The target is an ECF sigma factor, one of a family of bacterial proteins that direct RNA polymerase to particular promoters. The site is a broad, mostly helical surface where exposed aromatic side chains lie among charged ones.

Target sequence: MPMNTKSCTGSKHPGVRKLQRLLNSRRRMKDIESHLQRLEVEAQDERSSTPEQQLNLNTAQRDLNNEFRTLSKERYELWTLICKMPNDIERTFLENRYYFGMSMKEVIEDMNYSEAQIYNIQRNAVKSFCQVFSKNK

The starting design is a 71-residue minibinder: MRDVLRIQREAEERSSPKIRGLNREDFREEIESLGIPPDEDDDEEDEDVYIVIEAIFRKYRKYKREERRRR

Computed backbone of the complex, before any changes:
């Protein structure tokens, strides 16, 4: 039976899912940082000093810190896979787009390529990453 | 309890990426000199190292953006 005609760059490919997870983790980590900053201010405010409120603050801080650690480890592991890709331009694209979370518009302006060239670079970079990911599971 | 924000600030203050010609190879070498990745039997103390790595990436990215803006 012929296989599905979807390319290796399709949204269901495991490597593509990892890149999307890398992008989502950047947003989540920024949200965690903002939340932790607000919790620090709240913890210093004596007007919110009941024992239950203090326990809730400590628990929230601990959980957010632990989530940040987990995300940081996962992001590093994915970055090491990107580093195994042979093409420097494709590596730079993946770092900008997925690790740092730049929009496509921002990547186009930053890398000094035409819009068409960037989309071609993206397709090839994702394909190359999926090959590296499959070999290094 | 270890505070991510404090670890990040300390890492940013203590890291010293090479200013001249910082590239992917130099940046990777700096991170690897920190003894990363840990073994699969992970010591729990080493989990803070990934927070340090993230802070170094942030500092490196900020430096590269500032360098580009000077043009």
């Amino acid at each position: 039976m012929p296989m599905n005609t979807k390319s290796c760059t399709g949204s269901k490919h495991p490597g593509v899912r990892k890149l999307q997870r890398l992008l989502n983790s950047r947003r989540r980590m920024k949200d965690i940082e903002s939340h932790l900053q607000r919790l620090e201010v709240e913890a210093q405010d004596e007007r919110s000093s009941t024992p239950e409120q203090q326990l809730n603050l400590n628990t929230a801080q601990r959980d957010l810190n632990n989530e940040f650690r987990t995300l940081s480890k996962e992001r590093y592991e994915l970055w090491t896979l990107i580093c195994k890709m042979p093409n420097d331009i494709e590596r730079t694209f993946l770092e900008n787009r997925y690790y740092f979370g730049m929009s496509m518009k921002e990547v186009i302006e930053d890398m000094n390529y035409s819009e068409a060239q960037i989309y071609n670079i993206q397709r090839n970079a994702v394909k190359s990453f999926c090959q590296v990911f499959s070999k290094n599971k | 309890m270890r505070d991510v924000l404090r670890i990040q600030r300390e890492a940013e203050e203590r890291s010293s990426p090479k200013i001249r010609g910082l590239n992917r190879e130099d940046f990777r070498e700096e991170i690897e000199s920190l003894g990363i990745p840990p073994d699969e039997d992970d010591d729990e103390e080493d989990e803070d190292v990934y927070i340090v790595i993230e802070a170094i990436f942030r500092k490196y990215r900020k430096y590269k953006r500032e360098e580009r803006r000077r043009r």

All structures and outcomes here are computed predictions, untested by experiment. The binder lays its long helix 4 across the site, with helices 1 and 3 adding contacts. Each trial mutates the template, meaning the best design so far.

## Trial 1: I36F+I53V+E54S

The binder's loop residue I36 and helix 4 residue I53 both rest on target Y76. Binder E54, also in helix 4, touches target M29, pairs with R75 and hydrogen-bonds to Y99. The triple mutant is predicted to bind far worse. It has no reliable docked pose, so I cannot separate disturbed packing around Y76 from loss of the glutamate's contacts.

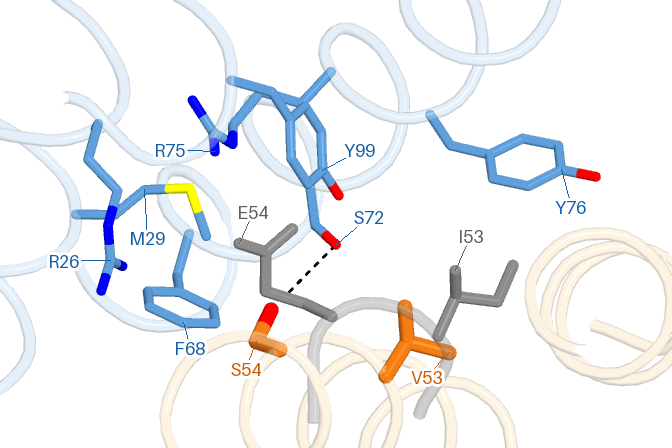
E54S and I53V, with old side chains in gray, new ones in orange and target residues, including M29, R75, Y76 and Y99, in blue. Here and below, any dashes link polar atoms that lie close in one sampled model; the text follows the consensus of the predictions, so the two can differ.

## Trial 2: Y50D+R61F

On helix 4, binder Y50 lies against target S72, K73 and Y76, and binder R61 against target F100 and M102. These mutations are predicted to diminish binding sharply, leaving the binder's placement uncertain. A short, charged aspartate is probably a poor substitute for a packed ring, though R61F may contribute.

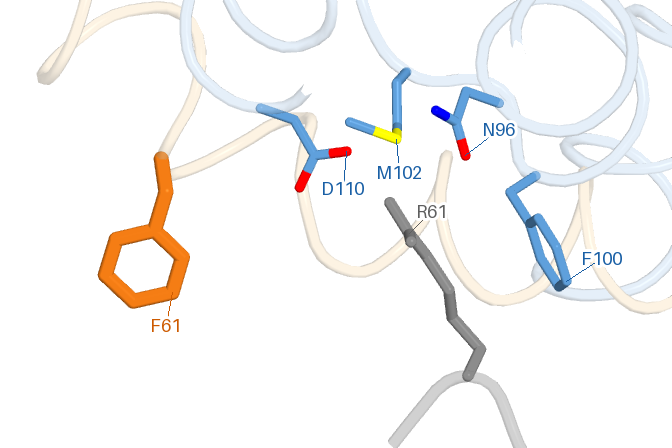
R61F overlaid on the template's pose, near target F100 and M102.

## Trial 3: R28Q+E54D

Binder R28, in helix 3, leans on target W79, while binder E54 reaches target M29, R75 and Y99. Predicted binding is much worse, and no dependable complex emerges. Both replacements are shorter and glutamine also drops a charge, so lost reach or altered electrostatics could be responsible.

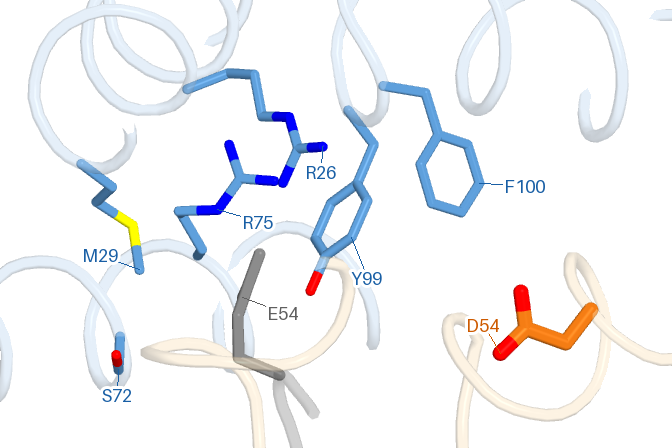
E54D overlaid on the template's pose, near target M29, R75 and Y99.

## Trial 4: R58E

This mutation reverses the charge of binder R58, which forms a salt bridge from helix 4 to target E33. On its own it is predicted to diminish binding greatly. There is no trustworthy pose to inspect, but replacing an attraction with two neighbouring acids is a plausible cause in this template.

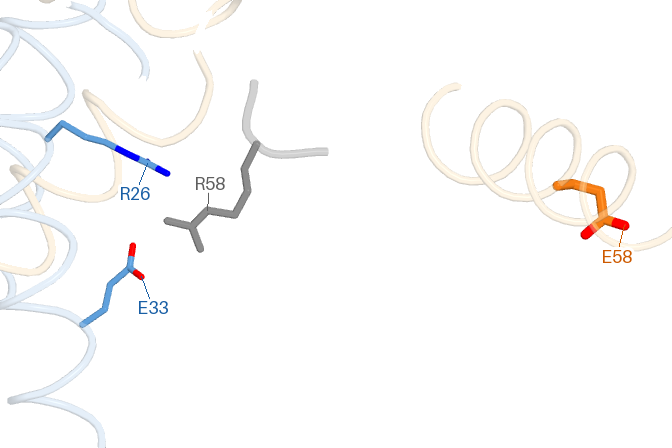
R58E overlaid on the template's pose, with target R26 and E33.

## Trial 5: R24W

Binder R24, in helix 3, touches target T92 and forms a salt bridge with E95. With tryptophan here, the design is predicted to bind better and becomes the template. W24 hydrogen-bonds to target E95 and lies against both it and F100. The indole probably helps by adding nonpolar contact while still giving the acid a donor.

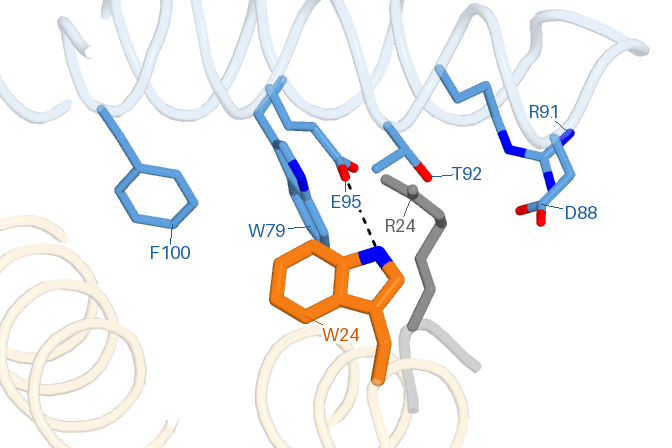
R24W among target residues including T92, E95 and F100.

## Trial 6: E47W+Y50N

Early in helix 4, binder E47 only grazes target R69, whereas binder Y50 sits against target S72, K73 and Y76. The variant is predicted to bind far worse and cannot be placed with confidence. Asparagine is neutral, which suggests that losing the ring matters even without an added charge, although the bulky tryptophan could also interfere.

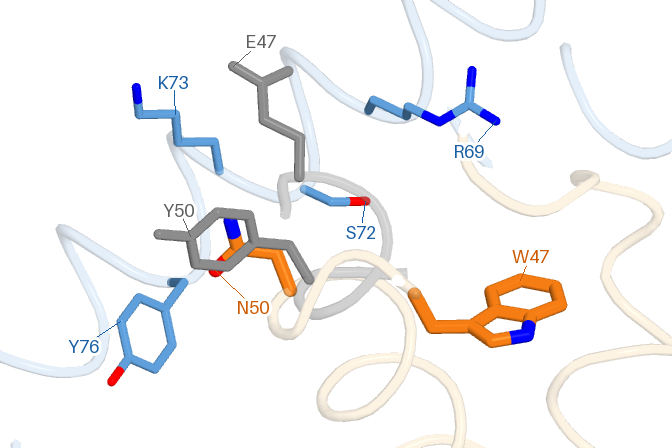
Y50N and E47W beside target R69, S72, K73 and Y76.

## Trial 7: E54F+F57G+R61L

Along helix 4, binder E54 engages target M29, R75 and Y99, and binder F57 nestles among target W79, Y99 and F100. Binder R61 touches target F100 and bonds to its backbone, close to the like-charged R26. Together the mutations are predicted to diminish binding severely, with no credible pose. I suspect F57G most, since glycine removes the ring from an aromatic cluster and tends to destabilize helices, but its effect is not isolated.

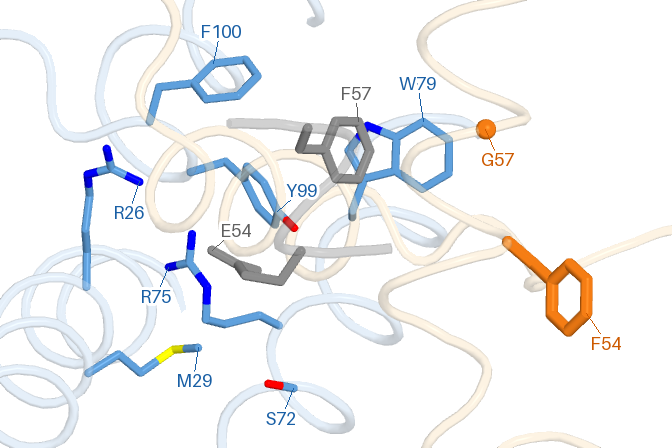
E54F and F57G overlaid on the template's pose, near target R75, W79, Y99 and F100.

## Trial 8: E32L+D48N+R58E

Binder E32, in helix 3, rests on target W79. In helix 4, binder D48 and R58 form salt bridges with target R69 and E33, respectively. This combination is predicted to boost binding, and all three mutations carry forward.

L32 gives target W79 a nonpolar neighbour, N48 hydrogen-bonds to target R69, and E58 pairs with target R26 and K30. Binder R61 loses its backbone bond to target F100. Since R58E alone is so damaging in the starting design, its effect appears to depend on context: its companions, or W24, may support a pose in which the glutamate finds basic partners.

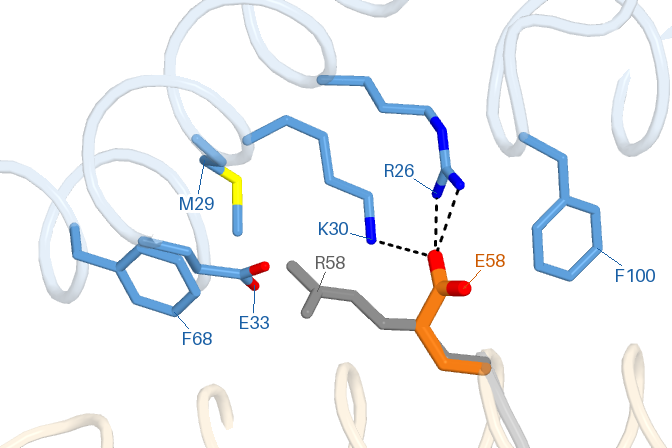
R58E with target residues including R26, K30 and E33.

## Trial 9: R28G+Y50F+E54D

Binder R28 now touches target W79, pairs with D88 and E95 and bonds to T92, despite nearby R91. Binder Y50 still lies on target S72, K73 and Y76, and binder E54 meets target M29, S72, R75 and Y99. The mutant is predicted to bind worse.

F50 preserves the ring's contacts. D54 keeps its links to target R75 and Y99 but sits near the acidic E33, and G28 scarcely reaches target W79. Losing the arginine's network seems the likeliest cost, perhaps compounded by repulsion at D54.

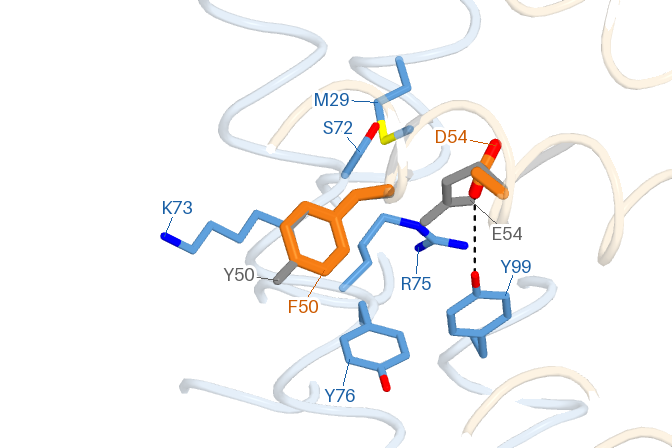
E54D and Y50F beside target S72, K73, R75, Y76 and Y99.

## Trial 10: W24Q+R61L

In this template, binder W24 and R61 both touch target F100, and the arginine also reaches M102. Replacing them is predicted to boost binding, making this the new template.

Q24 hydrogen-bonds to target E95 and N96, while L61 stays against target F100. Binder R28 gains contact with target R91, and binder R65 pairs with target E106, though it also nears the like-charged R26. Glutamine may suit the polar patch while leucine covers the ring, but neither can take sole credit.

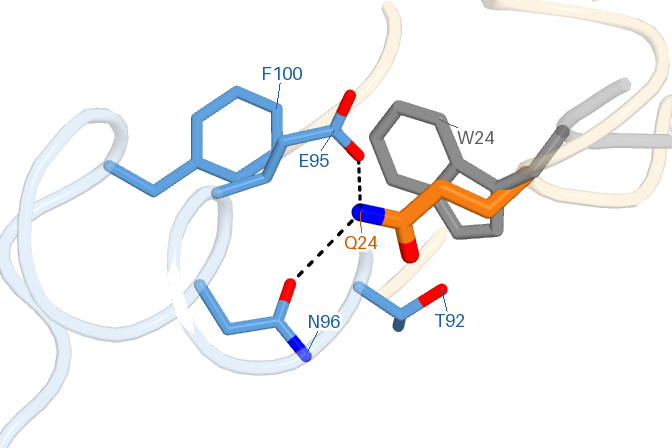
W24Q with target T92, E95, N96 and F100.

## Trial 11: N23D+I51V+E58R

Binder N23 is a loop residue with no consistent target contact. On helix 4, binder I51 rests on target F68 and R69, and binder E58 pairs with target R26 and K30. Predicted binding is essentially unchanged, so the template stays.

V51 keeps the same partners and R58 returns to target E33, while binder R9 loses a salt bridge to target E40. With both acids and bases in reach, position 58 apparently accepts either charge in this background.

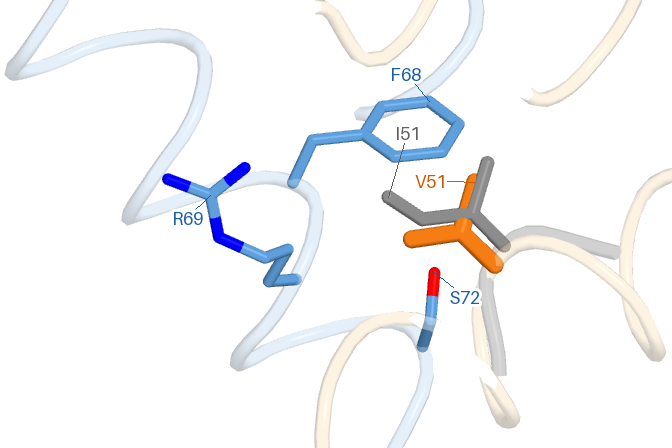
I51V against target F68, R69 and S72.

## Trial 12: P17E+P37E+E54Y

Neither binder P17, in helix 2, nor P37, in a loop, steadily touches the target. Binder E54 contacts target M29 and S72 and has polar links to R75 and Y99. The variant is predicted to bind better and takes over as the template.

Y54 gives up those links to lie against target M29 and F68 and hydrogen-bond to E33. In helix 1, binder Q8 trades its bond to target E33 for contact with F68, and binder L5 settles against that same glutamate. Binder I36 gains a backbone bond to target Y76. Fuller packing may explain the gain, though the new glutamates, which make no steady contacts, could act through charge or backbone flexibility.

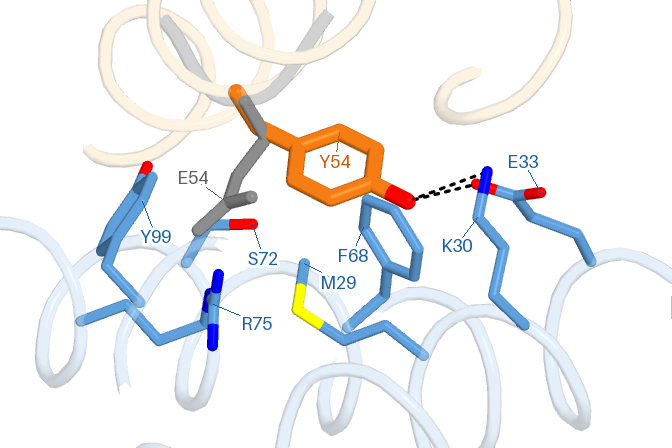
E54Y among target M29, E33, F68, R75 and Y99.

## Trial 13: D39A+Y54T

The binder's loop residue D39 bonds through its backbone to target K73, and binder Y54 engages target M29, E33 and F68. The double mutant is predicted to bind about as well as the template and is not kept.

A39 retains the backbone bond, while T54 only brushes target M29, S72 and Y99. Binder Q8 recovers its bond to target E33, perhaps offsetting lost packing. This cautions against crediting the previous gain to the tyrosine ring alone.

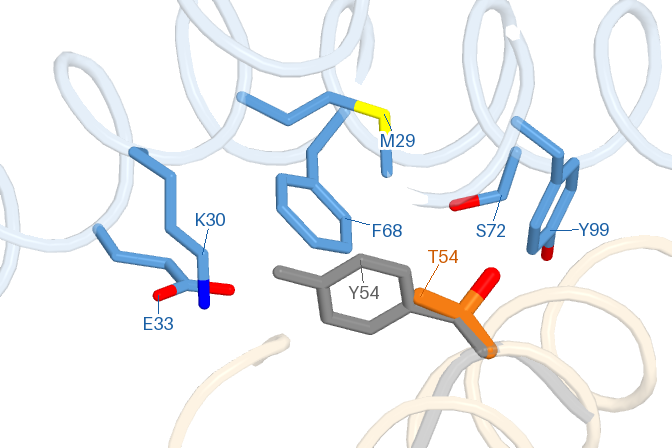
Y54T near target M29, E33, F68, S72 and Y99.

## Trial 14: I51V+Y60W+R68K

Along helix 4, binder I51 touches target F68 and R69, binder Y60 skims target F100, and binder R68 lies against target E109 while pairing with E106 and D110. The mutations make little difference to predicted binding, and the template stands.

V51 again keeps its contacts, W60 rests on target F100, and K68 exchanges the salt bridges for a bond to the backbone of target E109. Added packing may balance the lost ion pairs, or neither may matter much.

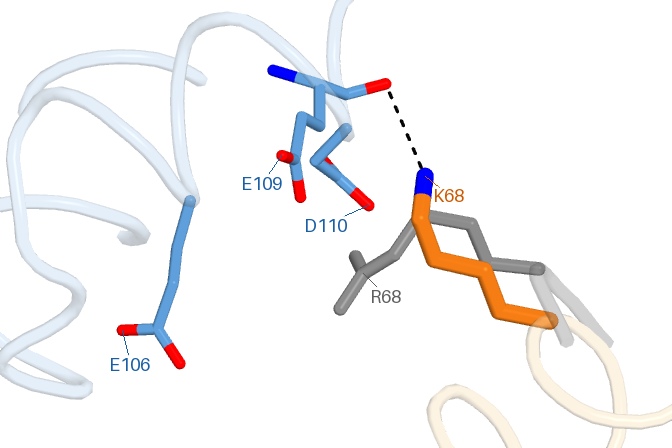
R68K with target E106, E109 and D110.

## Trial 15: Q8L

Binder Q8, in helix 1, lies against target E33 and F68. Leucine leaves predicted binding about level and is not adopted. L8 touches only target E33, binder L5 shifts from that residue to target E40, and binder Y54 loses its hydrogen bond. The exact arrangement around target E33 seems negotiable.

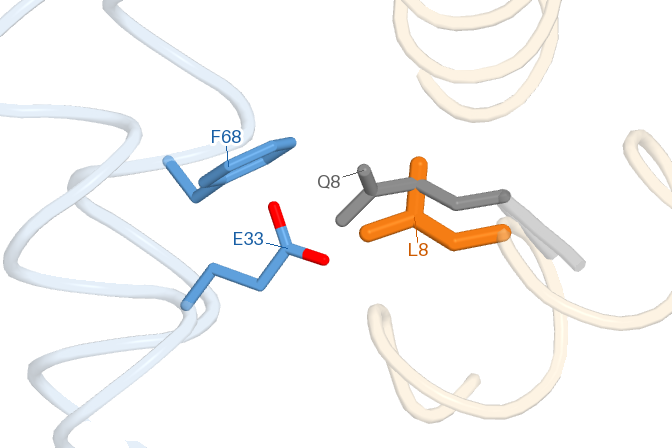
Q8L beside target E33 and F68.

## Trial 16: I51Y+R65Y

Binder I51 sits on target F68 and R69. Farther along helix 4, binder R65 pairs with target E106 near R26. Two tyrosines here are predicted to diminish binding.

Y51 retains only target F68, and Y65 finds no steady partner. Binder V4 loses its backbone bond to target N65, and binder L5 its contacts with target E33 and L36. The larger ring at 51 may displace helix 1, although the missing salt bridge could also count.

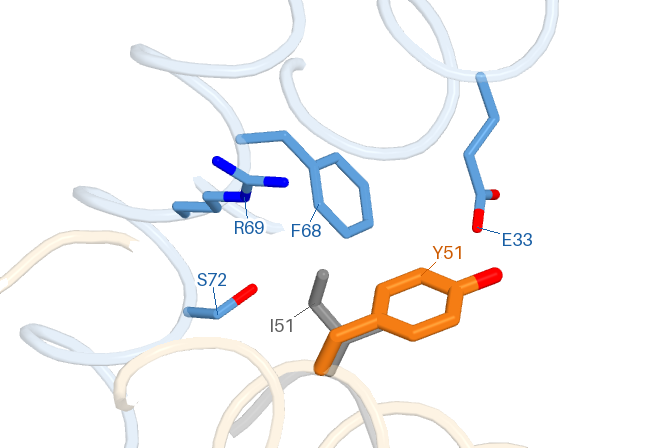
I51Y with target E33, F68, R69 and S72.

## Trial 17: D3Q+Y50D+E58Q

Binder D3, in helix 1, lightly touches target N65 and R69. Binder Y50 covers target S72, K73 and Y76, and binder E58 pairs with target R26 and K30. This design is predicted to bind far worse, with no reliable pose. Neutralizing E58 may contribute, but every variant lacking a ring at 50 fares this way, making Y50D the main suspect.

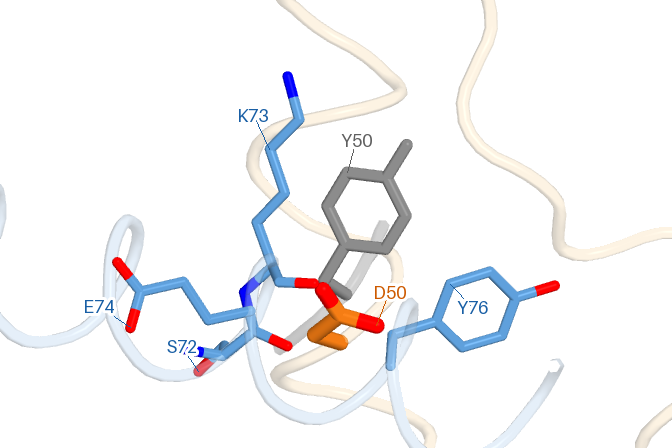
Y50D beside target S72, K73, E74 and Y76.

## What the target wants

The best design is the template from trial 12, which is predicted to bind far better than the start and has a confidently modelled interface. It carries P17E+R24Q+E32L+P37E+D48N+E54Y+R58E+R61L.

Final sequence: MRDVLRIQREAEERSSEKIRGLNQEDFREEILSLGIEPDEDDDEEDENVYIVIYAIFEKYLKYKREERRRR

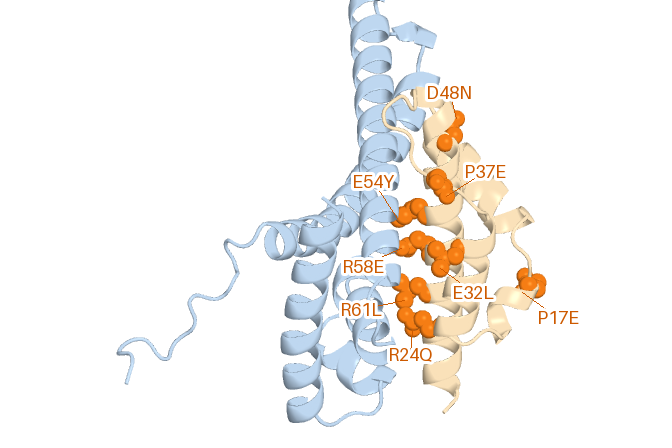
The final complex, with the target in pale blue, the binder in pale orange and side chains that differ from the start as orange spheres.

The predictions favor a nonpolar face along the binder's helix 4: a ring at 50 against target S72, K73 and Y76, phenylalanine at 57 among target W79, Y99 and F100, and a compact isoleucine or valine at 51 on target F68 and R69. Leucines at binder 32 and 61 fit against target W79 and F100. These preferences are inferred from combined mutations.

Around that core, they favor well-matched polar groups. Binder 28 appears to want arginine, reaching target D88, T92 and E95, and binder 24 a neutral hydrogen-bond donor, tryptophan or glutamine, for target E95. Binder 58 can pair with either target E33 or R26 and K30, depending on the surrounding design. At binder 54, tyrosine and threonine both appear in well-ranked designs, so a salt bridge to target R75 is not essential there.

The changes to avoid, on these predictions, are small polar residues at binder 50, glycine at 28 or 57, tyrosines at 51 and 65 together, and reversing the charge at 58 in an otherwise unchanged starting design.